User: What is the target?

Model: It is a BPSL0761 family protein from Pseudomonadaceae, or possibly one domain of it.

User: Here is the target sequence: MTMPHERTRAVLQTREFLVELSKNRALPEEVWKGAKHLLRHYPSTSDMEIAGAIEENSDHFSASFGPILASPEFEPEK

And here is the starting minibinder, 86 residues long: SLLILDDLIKWMRDTFRFLRKVKRYLKRAVAKAAAEAEEEEAEEEEPEEEGSTSEARILLRMLRRVLRDEERLLAYLIILIRRLRR

Folding the sequences together gives this model.
Amino acid sequence: MTMPHERTRAVLQTREFLVELSKNRALPEEVWKGAKHLLRHYPSTSDMEIAGAIEENSDHFSASFGPILASPEFEPEK
Amino acid sequence: SLLILDDLIKWMRDTFRFLRKVKRYLKRAVAKAAAEAEEEEAEEEEPEEEGSTSEARILLRMLRRVLRDEERLLAYLIILIRRLRR
Repeated sequence: MTMPHERTRAVLQTREFLVELSKNRALPEEVWKGAKHLLRHYPSTSDMEIAGAIEENSDHFSASFGPILASPEFEPEK
Repeated sequence: SLLILDDLIKWMRDTFRFLRKVKRYLKRAVAKAAAEAEEEEAEEEEPEEEGSTSEARILLRMLRRVLRDEERLLAYLIILIRRLRR
């Protein structure tokens, strides 16, 4: 399995963490309610499959070590 | 089909911003608990709630990993969609 399954795993792991936050009522209301809100907007299984297929069509670039990590967090240049 | 990538990027940005707020809260909670433990160690009987301090540290560790993985994925998706859109 190539990069699509790894990226799918990352999104699913984030979902599971949000589920844990949404169940933890010892956290501030803003936190567990915020987690619940994001879970309602979780990407569908079909969205994940389409994203994986798009990635696979470009997998030779993504399989290389390289500038993928050079992308900025919010703005490429300051 | 590229609209799916845009929706995923938007969801990940919203999630990333939210999780950064949670990280900030957890860091404060861990720091507060550490300061209180130092004072109570000086003259304290067993505290009843060491578990809540440990939970915050565990959540913070998990959260840091989640944020790093999500940031890397988000950066990759932005590059990918830009190449496909041109």

Where does it sit?

Model: Two binder helices lie across a mostly helical site. On the target, it includes Thr14, Phe17 and Leu18, the stretch from Val31 to Leu38, a loop bearing Tyr42 and Pro43, and a helix carrying Asp47 to Glu55. The structures are models, and whether a swap helps, harms or preserves binding is computed, not measured. Each step is compared with the template, the best design so far.

User: Binder Tyr76, in the second helix, rests against target Arg7 and Glu55. Is Y76S a predicted improvement or a regression?

Model: Neither; it performs on par, so the template stays. The binder shifts, and Ser76 hydrogen-bonds to target Thr2. Contacts gained elsewhere may offset those lost.

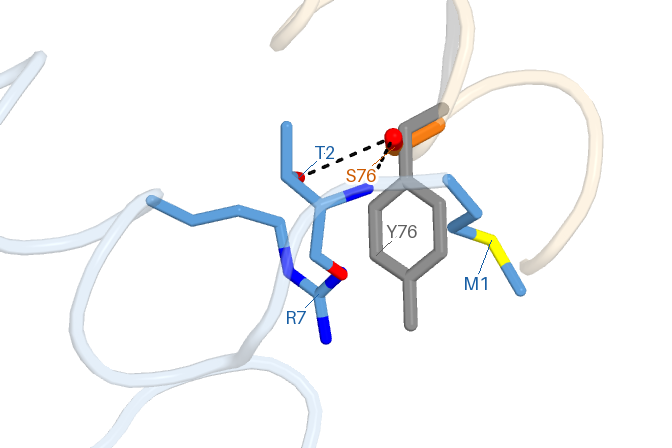
Y76S near target Met1, Thr2 and Arg7, with the old binder laid onto the new pose; the old side chain is gray, the new one orange and target residues blue. These views use one predicted model apiece and draw its polar contacts as dashes; the text counts only contacts that most of the models share.

User: Binder Leu59, on the same helix, touches target Leu27. Does L59I tighten or loosen the modelled complex?

Model: Neither; it is about unchanged, and leucine stays. Ile59 only grazes target Phe17, Leu21 and Asn24, which suggests that the Leu27 contact is dispensable.

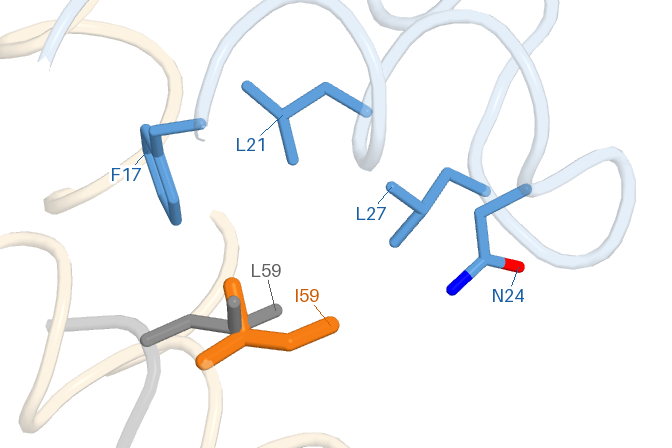
L59I with target Phe17, Leu21, Asn24 and Leu27.

User: In the first helix, binder Phe18 nestles among target Leu18, Val31, Gly34, Ala35 and Leu38. Does F18Y make the binder stickier?

Model: No, it is predicted to be less sticky. Tyr18 keeps those neighbors, adds target Leu21 and hydrogen-bonds to the backbone of Val31 and Ala35, while binder Trp11 loses target Leu18. Burying a hydroxyl in this greasy pocket probably costs more than the bonds repay.

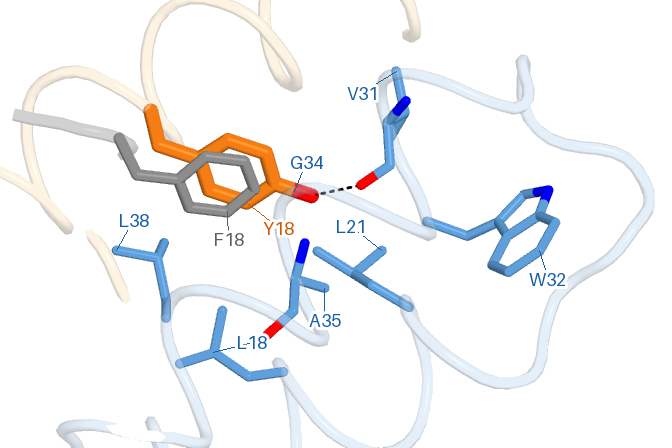
F18Y among target Leu18, Leu21, Val31, Gly34, Ala35 and Leu38.

User: What would you expect from F18W in that same pocket?

Model: Expect much weaker binding. The model gives no reliable placement for the binder, so the new contacts are unknown. The double ring may be too bulky.

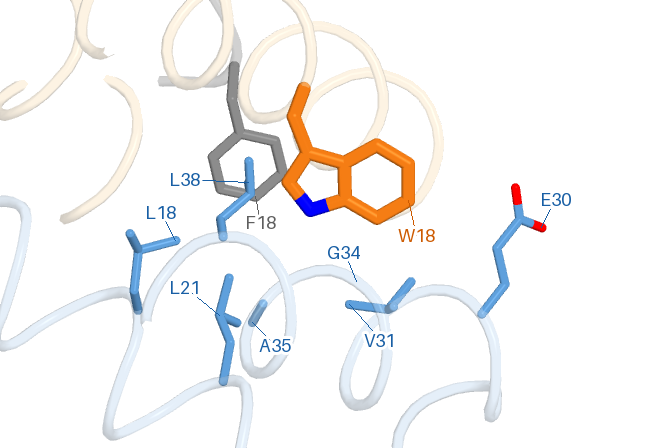
F18W with target Leu18, Val31, Gly34, Ala35 and Leu38.

User: Does F18M, which puts a flexible nonpolar chain in place of that ring, lose affinity?

Model: Yes, a large loss is predicted, and again the binder's position is uncertain. Being hydrophobic seems insufficient; the pocket may need phenylalanine's flat, rigid shape.

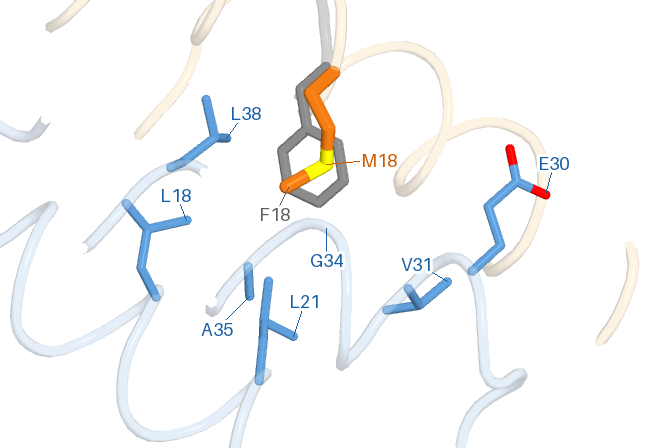
F18M with target Leu18, Val31, Gly34, Ala35 and Leu38.

User: And is F18K, at the same spot, an improvement or a regression?

Model: A large predicted regression, with no dependable docking. A charge is probably costly among these nonpolar residues. The template keeps Phe18.

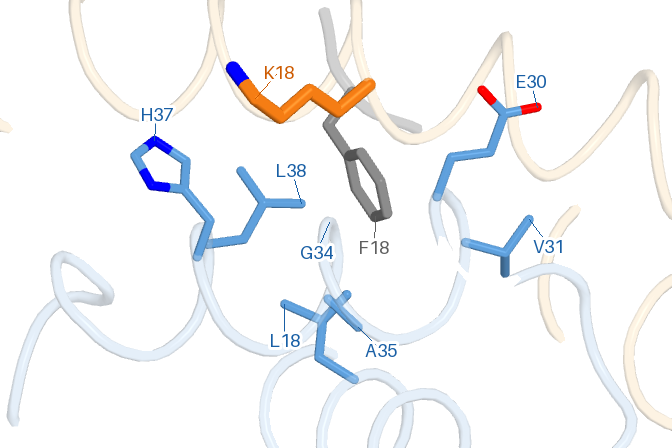
F18K with target Leu18, Val31, Gly34, Ala35 and Leu38.

User: Back to binder Leu59, beside target Leu27. Does L59H tighten or loosen the modelled complex?

Model: It loosens it. His59 brushes target Phe17, Glu20 and Asn24, and binder Trp11 loses target Leu18. Isoleucine gives up Leu27 without penalty, so histidine's polarity is the likelier problem.

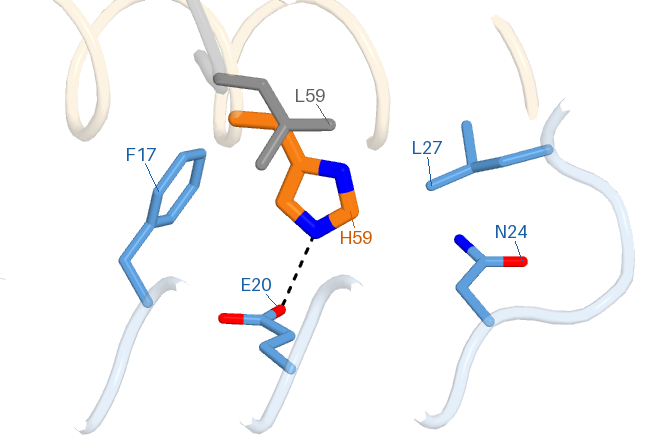
His59 from L59H, with target Phe17, Glu20, Asn24 and Leu27.

User: Binder Val66, in the second helix, lies against target Thr14 and Phe17. Does V66I make it stickier?

Model: No, about equally sticky in the prediction, and valine stays. Ile66 meets the same residues, so the extra carbon apparently fits but adds little.

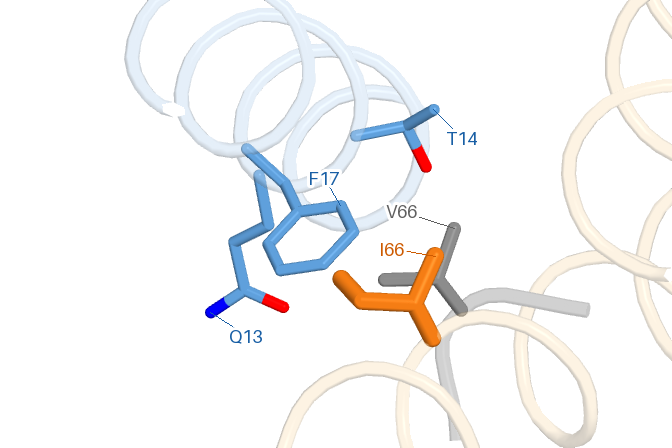
V66I with target Gln13, Thr14 and Phe17.

User: What would you expect from L59K, again replacing the leucine next to target Leu27?

Model: Expect weaker binding. Lys59 only skims target Asn24, and the first helix trades contacts, gaining target Met48 and Leu21 but losing Asp47, Ile54 and Leu18. Taken together, the swaps suggest that position 59 prefers an aliphatic side chain to a polar one.

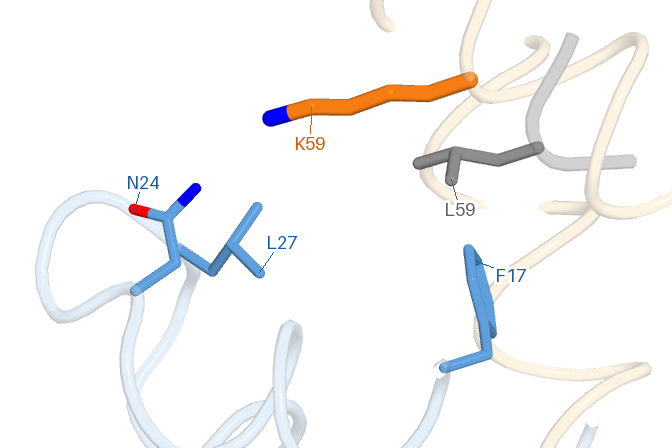
L59K with target Phe17, Asn24 and Leu27.

User: Late in the second helix, binder Leu80 touches target Glu55. Does L80A lose affinity?

Model: No, predicted affinity is about preserved, and the template stands. The binder shifts, bringing Ala80 against target Phe65 and Ile68 while its first helix leaves Asp47, Ile50 and Ala51. This end seems able to settle in more than one way.

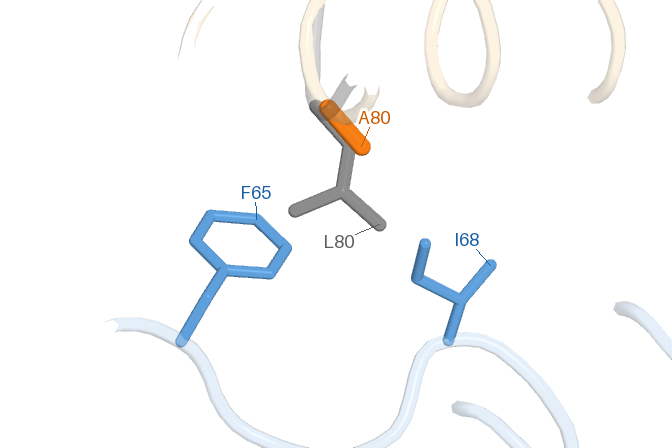
L80A near target Phe65 and Ile68, with the old binder laid onto the new pose.

User: Binder Met12, in the first helix, has no lasting contact with the target. Is M12H an improvement or a regression?

Model: A predicted improvement, and it becomes the template. His12 makes only glancing contact with target Pro43. Binder Leu8, Trp11 and Val22 gain target Met48, Leu38 and Leu21 respectively, while Ile4 loses Asp47 and Leu5 loses Ile54. The helix may sit better, but the contacts don't clearly explain the gain.

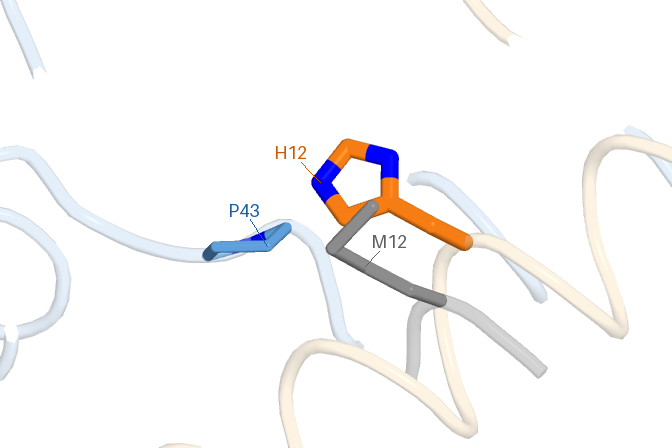
M12H beside target Pro43.

User: In this template, binder Glu70 on the second helix touches and hydrogen-bonds to target Thr14. Does E70R tighten or loosen the modelled complex?

Model: It loosens it greatly, so glutamate stays. Arg70 still touches Thr14 but lacks the hydrogen bond, and binder Trp11 loses target Leu18, Leu38 and its backbone bond to His41. Replacing an acceptor with a longer, positive donor probably unsettles the middle of the interface.

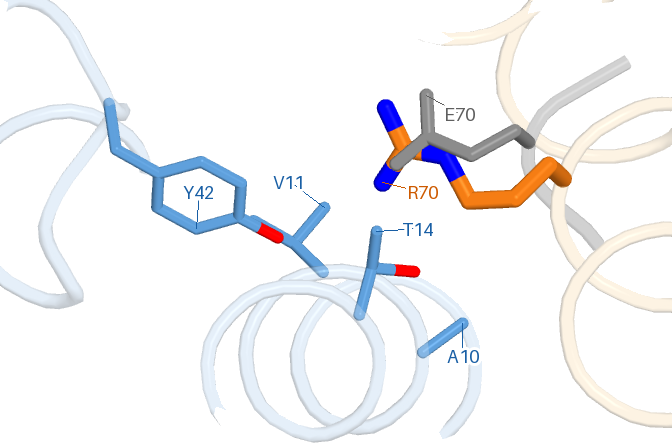
E70R with target Ala10, Val11, Thr14 and Tyr42.

User: Binder Trp11, in the first helix, contacts target Leu18, Leu38, His41, Tyr42 and Pro43, and hydrogen-bonds to the backbone of Leu38 and His41. Does W11I make the binder stickier?

Model: Yes, far stickier in the prediction, and the swap joins M12H in the template. Ile11 keeps only His41, Tyr42 and Pro43, without the hydrogen bonds. Binder Leu5 regains target Ile54, Leu8 reaches Asp47 and His12 meets Tyr42, while the second helix lets go of target Gln13. A compact side chain may let the first helix seat better against the loop, despite touching less itself.

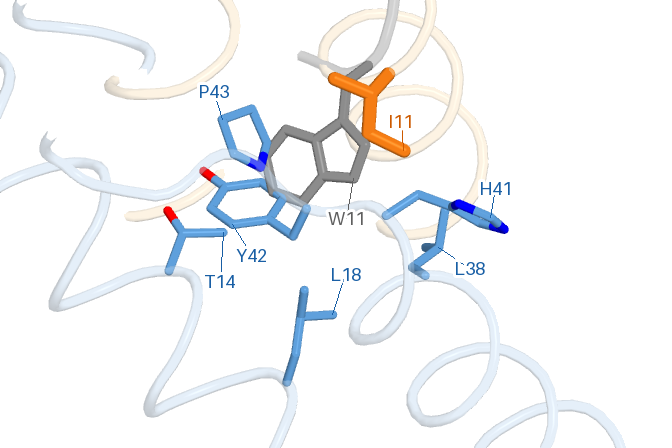
W11I with target Leu18, Leu38, His41, Tyr42 and Pro43.

User: Near the start of that helix, binder Leu5 sits against target Ala51 and Ile54. What would you expect from L5W?

Model: Expect much weaker binding; leucine stays. Trp5 touches the same residues, and binder Leu80 and Leu84 also reach them, but Leu8 loses target Asp47. The bulky ring may disturb how the helices sit, though the contacts hardly account for so large a drop.

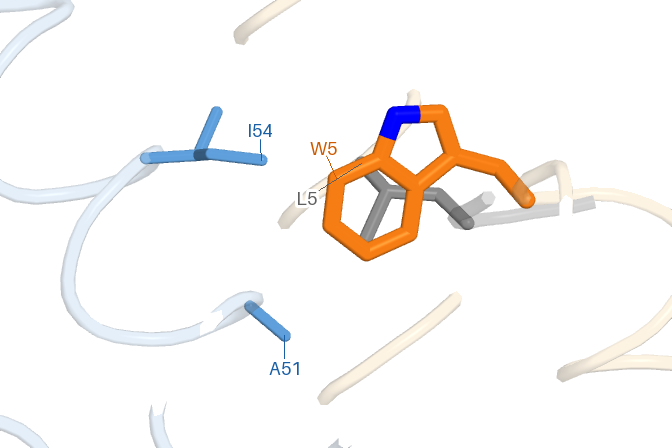
L5W with target Ala51 and Ile54.

User: Binder Glu70 now touches target Thr14 and Tyr42 and hydrogen-bonds to Tyr42. Does E70R lose affinity in this template?

Model: Yes, the predicted loss is large here too. Arg70 keeps only Thr14, while binder Leu5 loses target Ile54 and Leu73 loses Ala10. In both templates glutamate bonds to a target residue bearing a hydroxyl, a role arginine seems unable to take over.

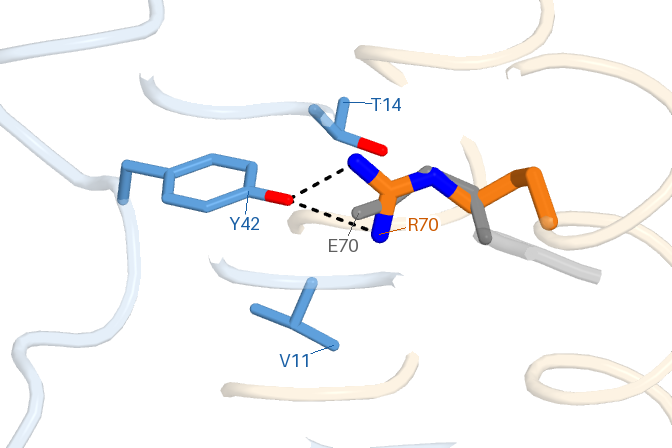
E70R with target Val11, Thr14 and Tyr42.

User: Binder Leu77, within the second helix, contacts target Met48. Is L77P an improvement or a regression?

Model: A large predicted regression, so it is dropped. Pro77 has no persistent target contact. Binder Leu73 gains target Val11, but Leu5 loses Ala51 and Leu8 loses Asp47. Proline lacks the backbone hydrogen a helix needs, so it probably distorts the helix besides removing a nonpolar contact.

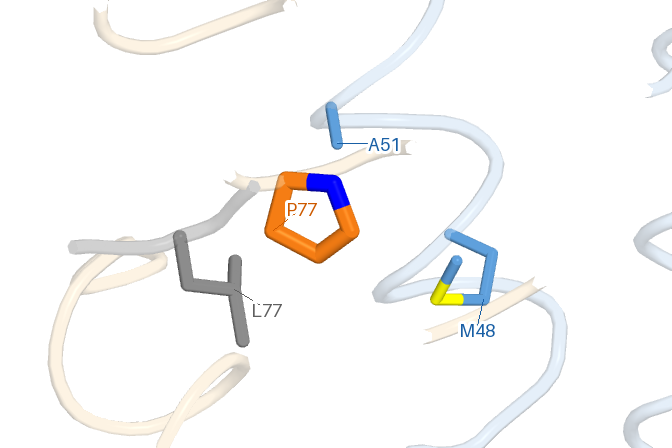
L77P with target Met48 and Ala51.

User: Binder Tyr25, in the first helix, leans on target Pro28. Does Y25I tighten or loosen the modelled complex?

Model: Neither; it is about the same, and tyrosine stays. Ile25 keeps Pro28 and adds target Glu30, so this edge position apparently needs no aromatic ring.

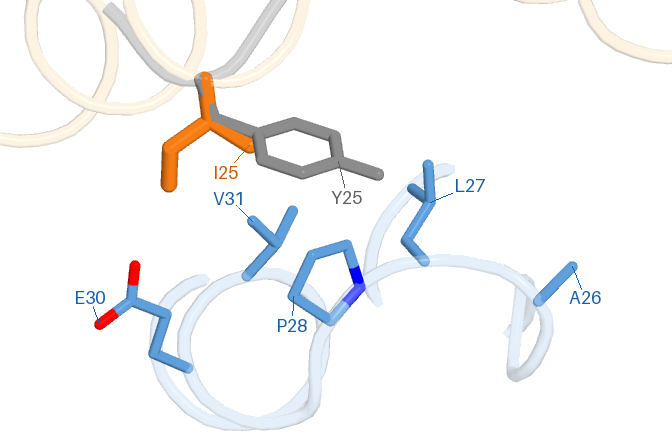
Y25I with target Leu27, Pro28, Glu30 and Val31.

User: Which design comes out best overall?

Model: The W11I/M12H variant, which is predicted to bind far better than the start and has a confidently modelled interface.

Its sequence is: SLLILDDLIKIHRDTFRFLRKVKRYLKRAVAKAAAEAEEEEAEEEEPEEEGSTSEARILLRMLRRVLRDEERLLAYLIILIRRLRR

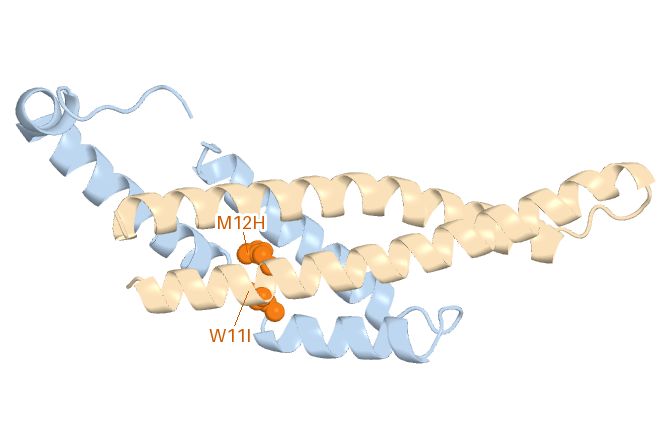
The final complex, with the target pale blue, the binder pale orange and the side chains changed by W11I/M12H as orange spheres.

User: So what does this target want from a binder?

Model: On the binder's first helix, the predictions favor phenylalanine at 18, filling the pocket of target Leu18, Val31, Gly34, Ala35 and Leu38. They favor compact isoleucine at 11 and histidine at 12 against the target's Tyr42 and Pro43 loop, and leucine at 5 against its Ala51 and Ile54.

On the second helix, they favor glutamate at 70, bonding to target Tyr42, leucine over proline at 77, beside target Met48, and leucine or isoleucine at 59. Valine or isoleucine serves at 66, which joins binder Leu19, Met62 and Leu63 around target Phe17. Binder positions 25, 76 and 80 each tolerate the swap tried, though the pose shifts for the last two.

The predictions argue against tyrosine, tryptophan, methionine or lysine at 18, tryptophan at 5 or 11, histidine or lysine at 59, arginine at 70 and proline within the helix. At positions 11 and 18 especially, a well-fitting nonpolar side chain appears to be worth more than extra contacts or hydrogen bonds.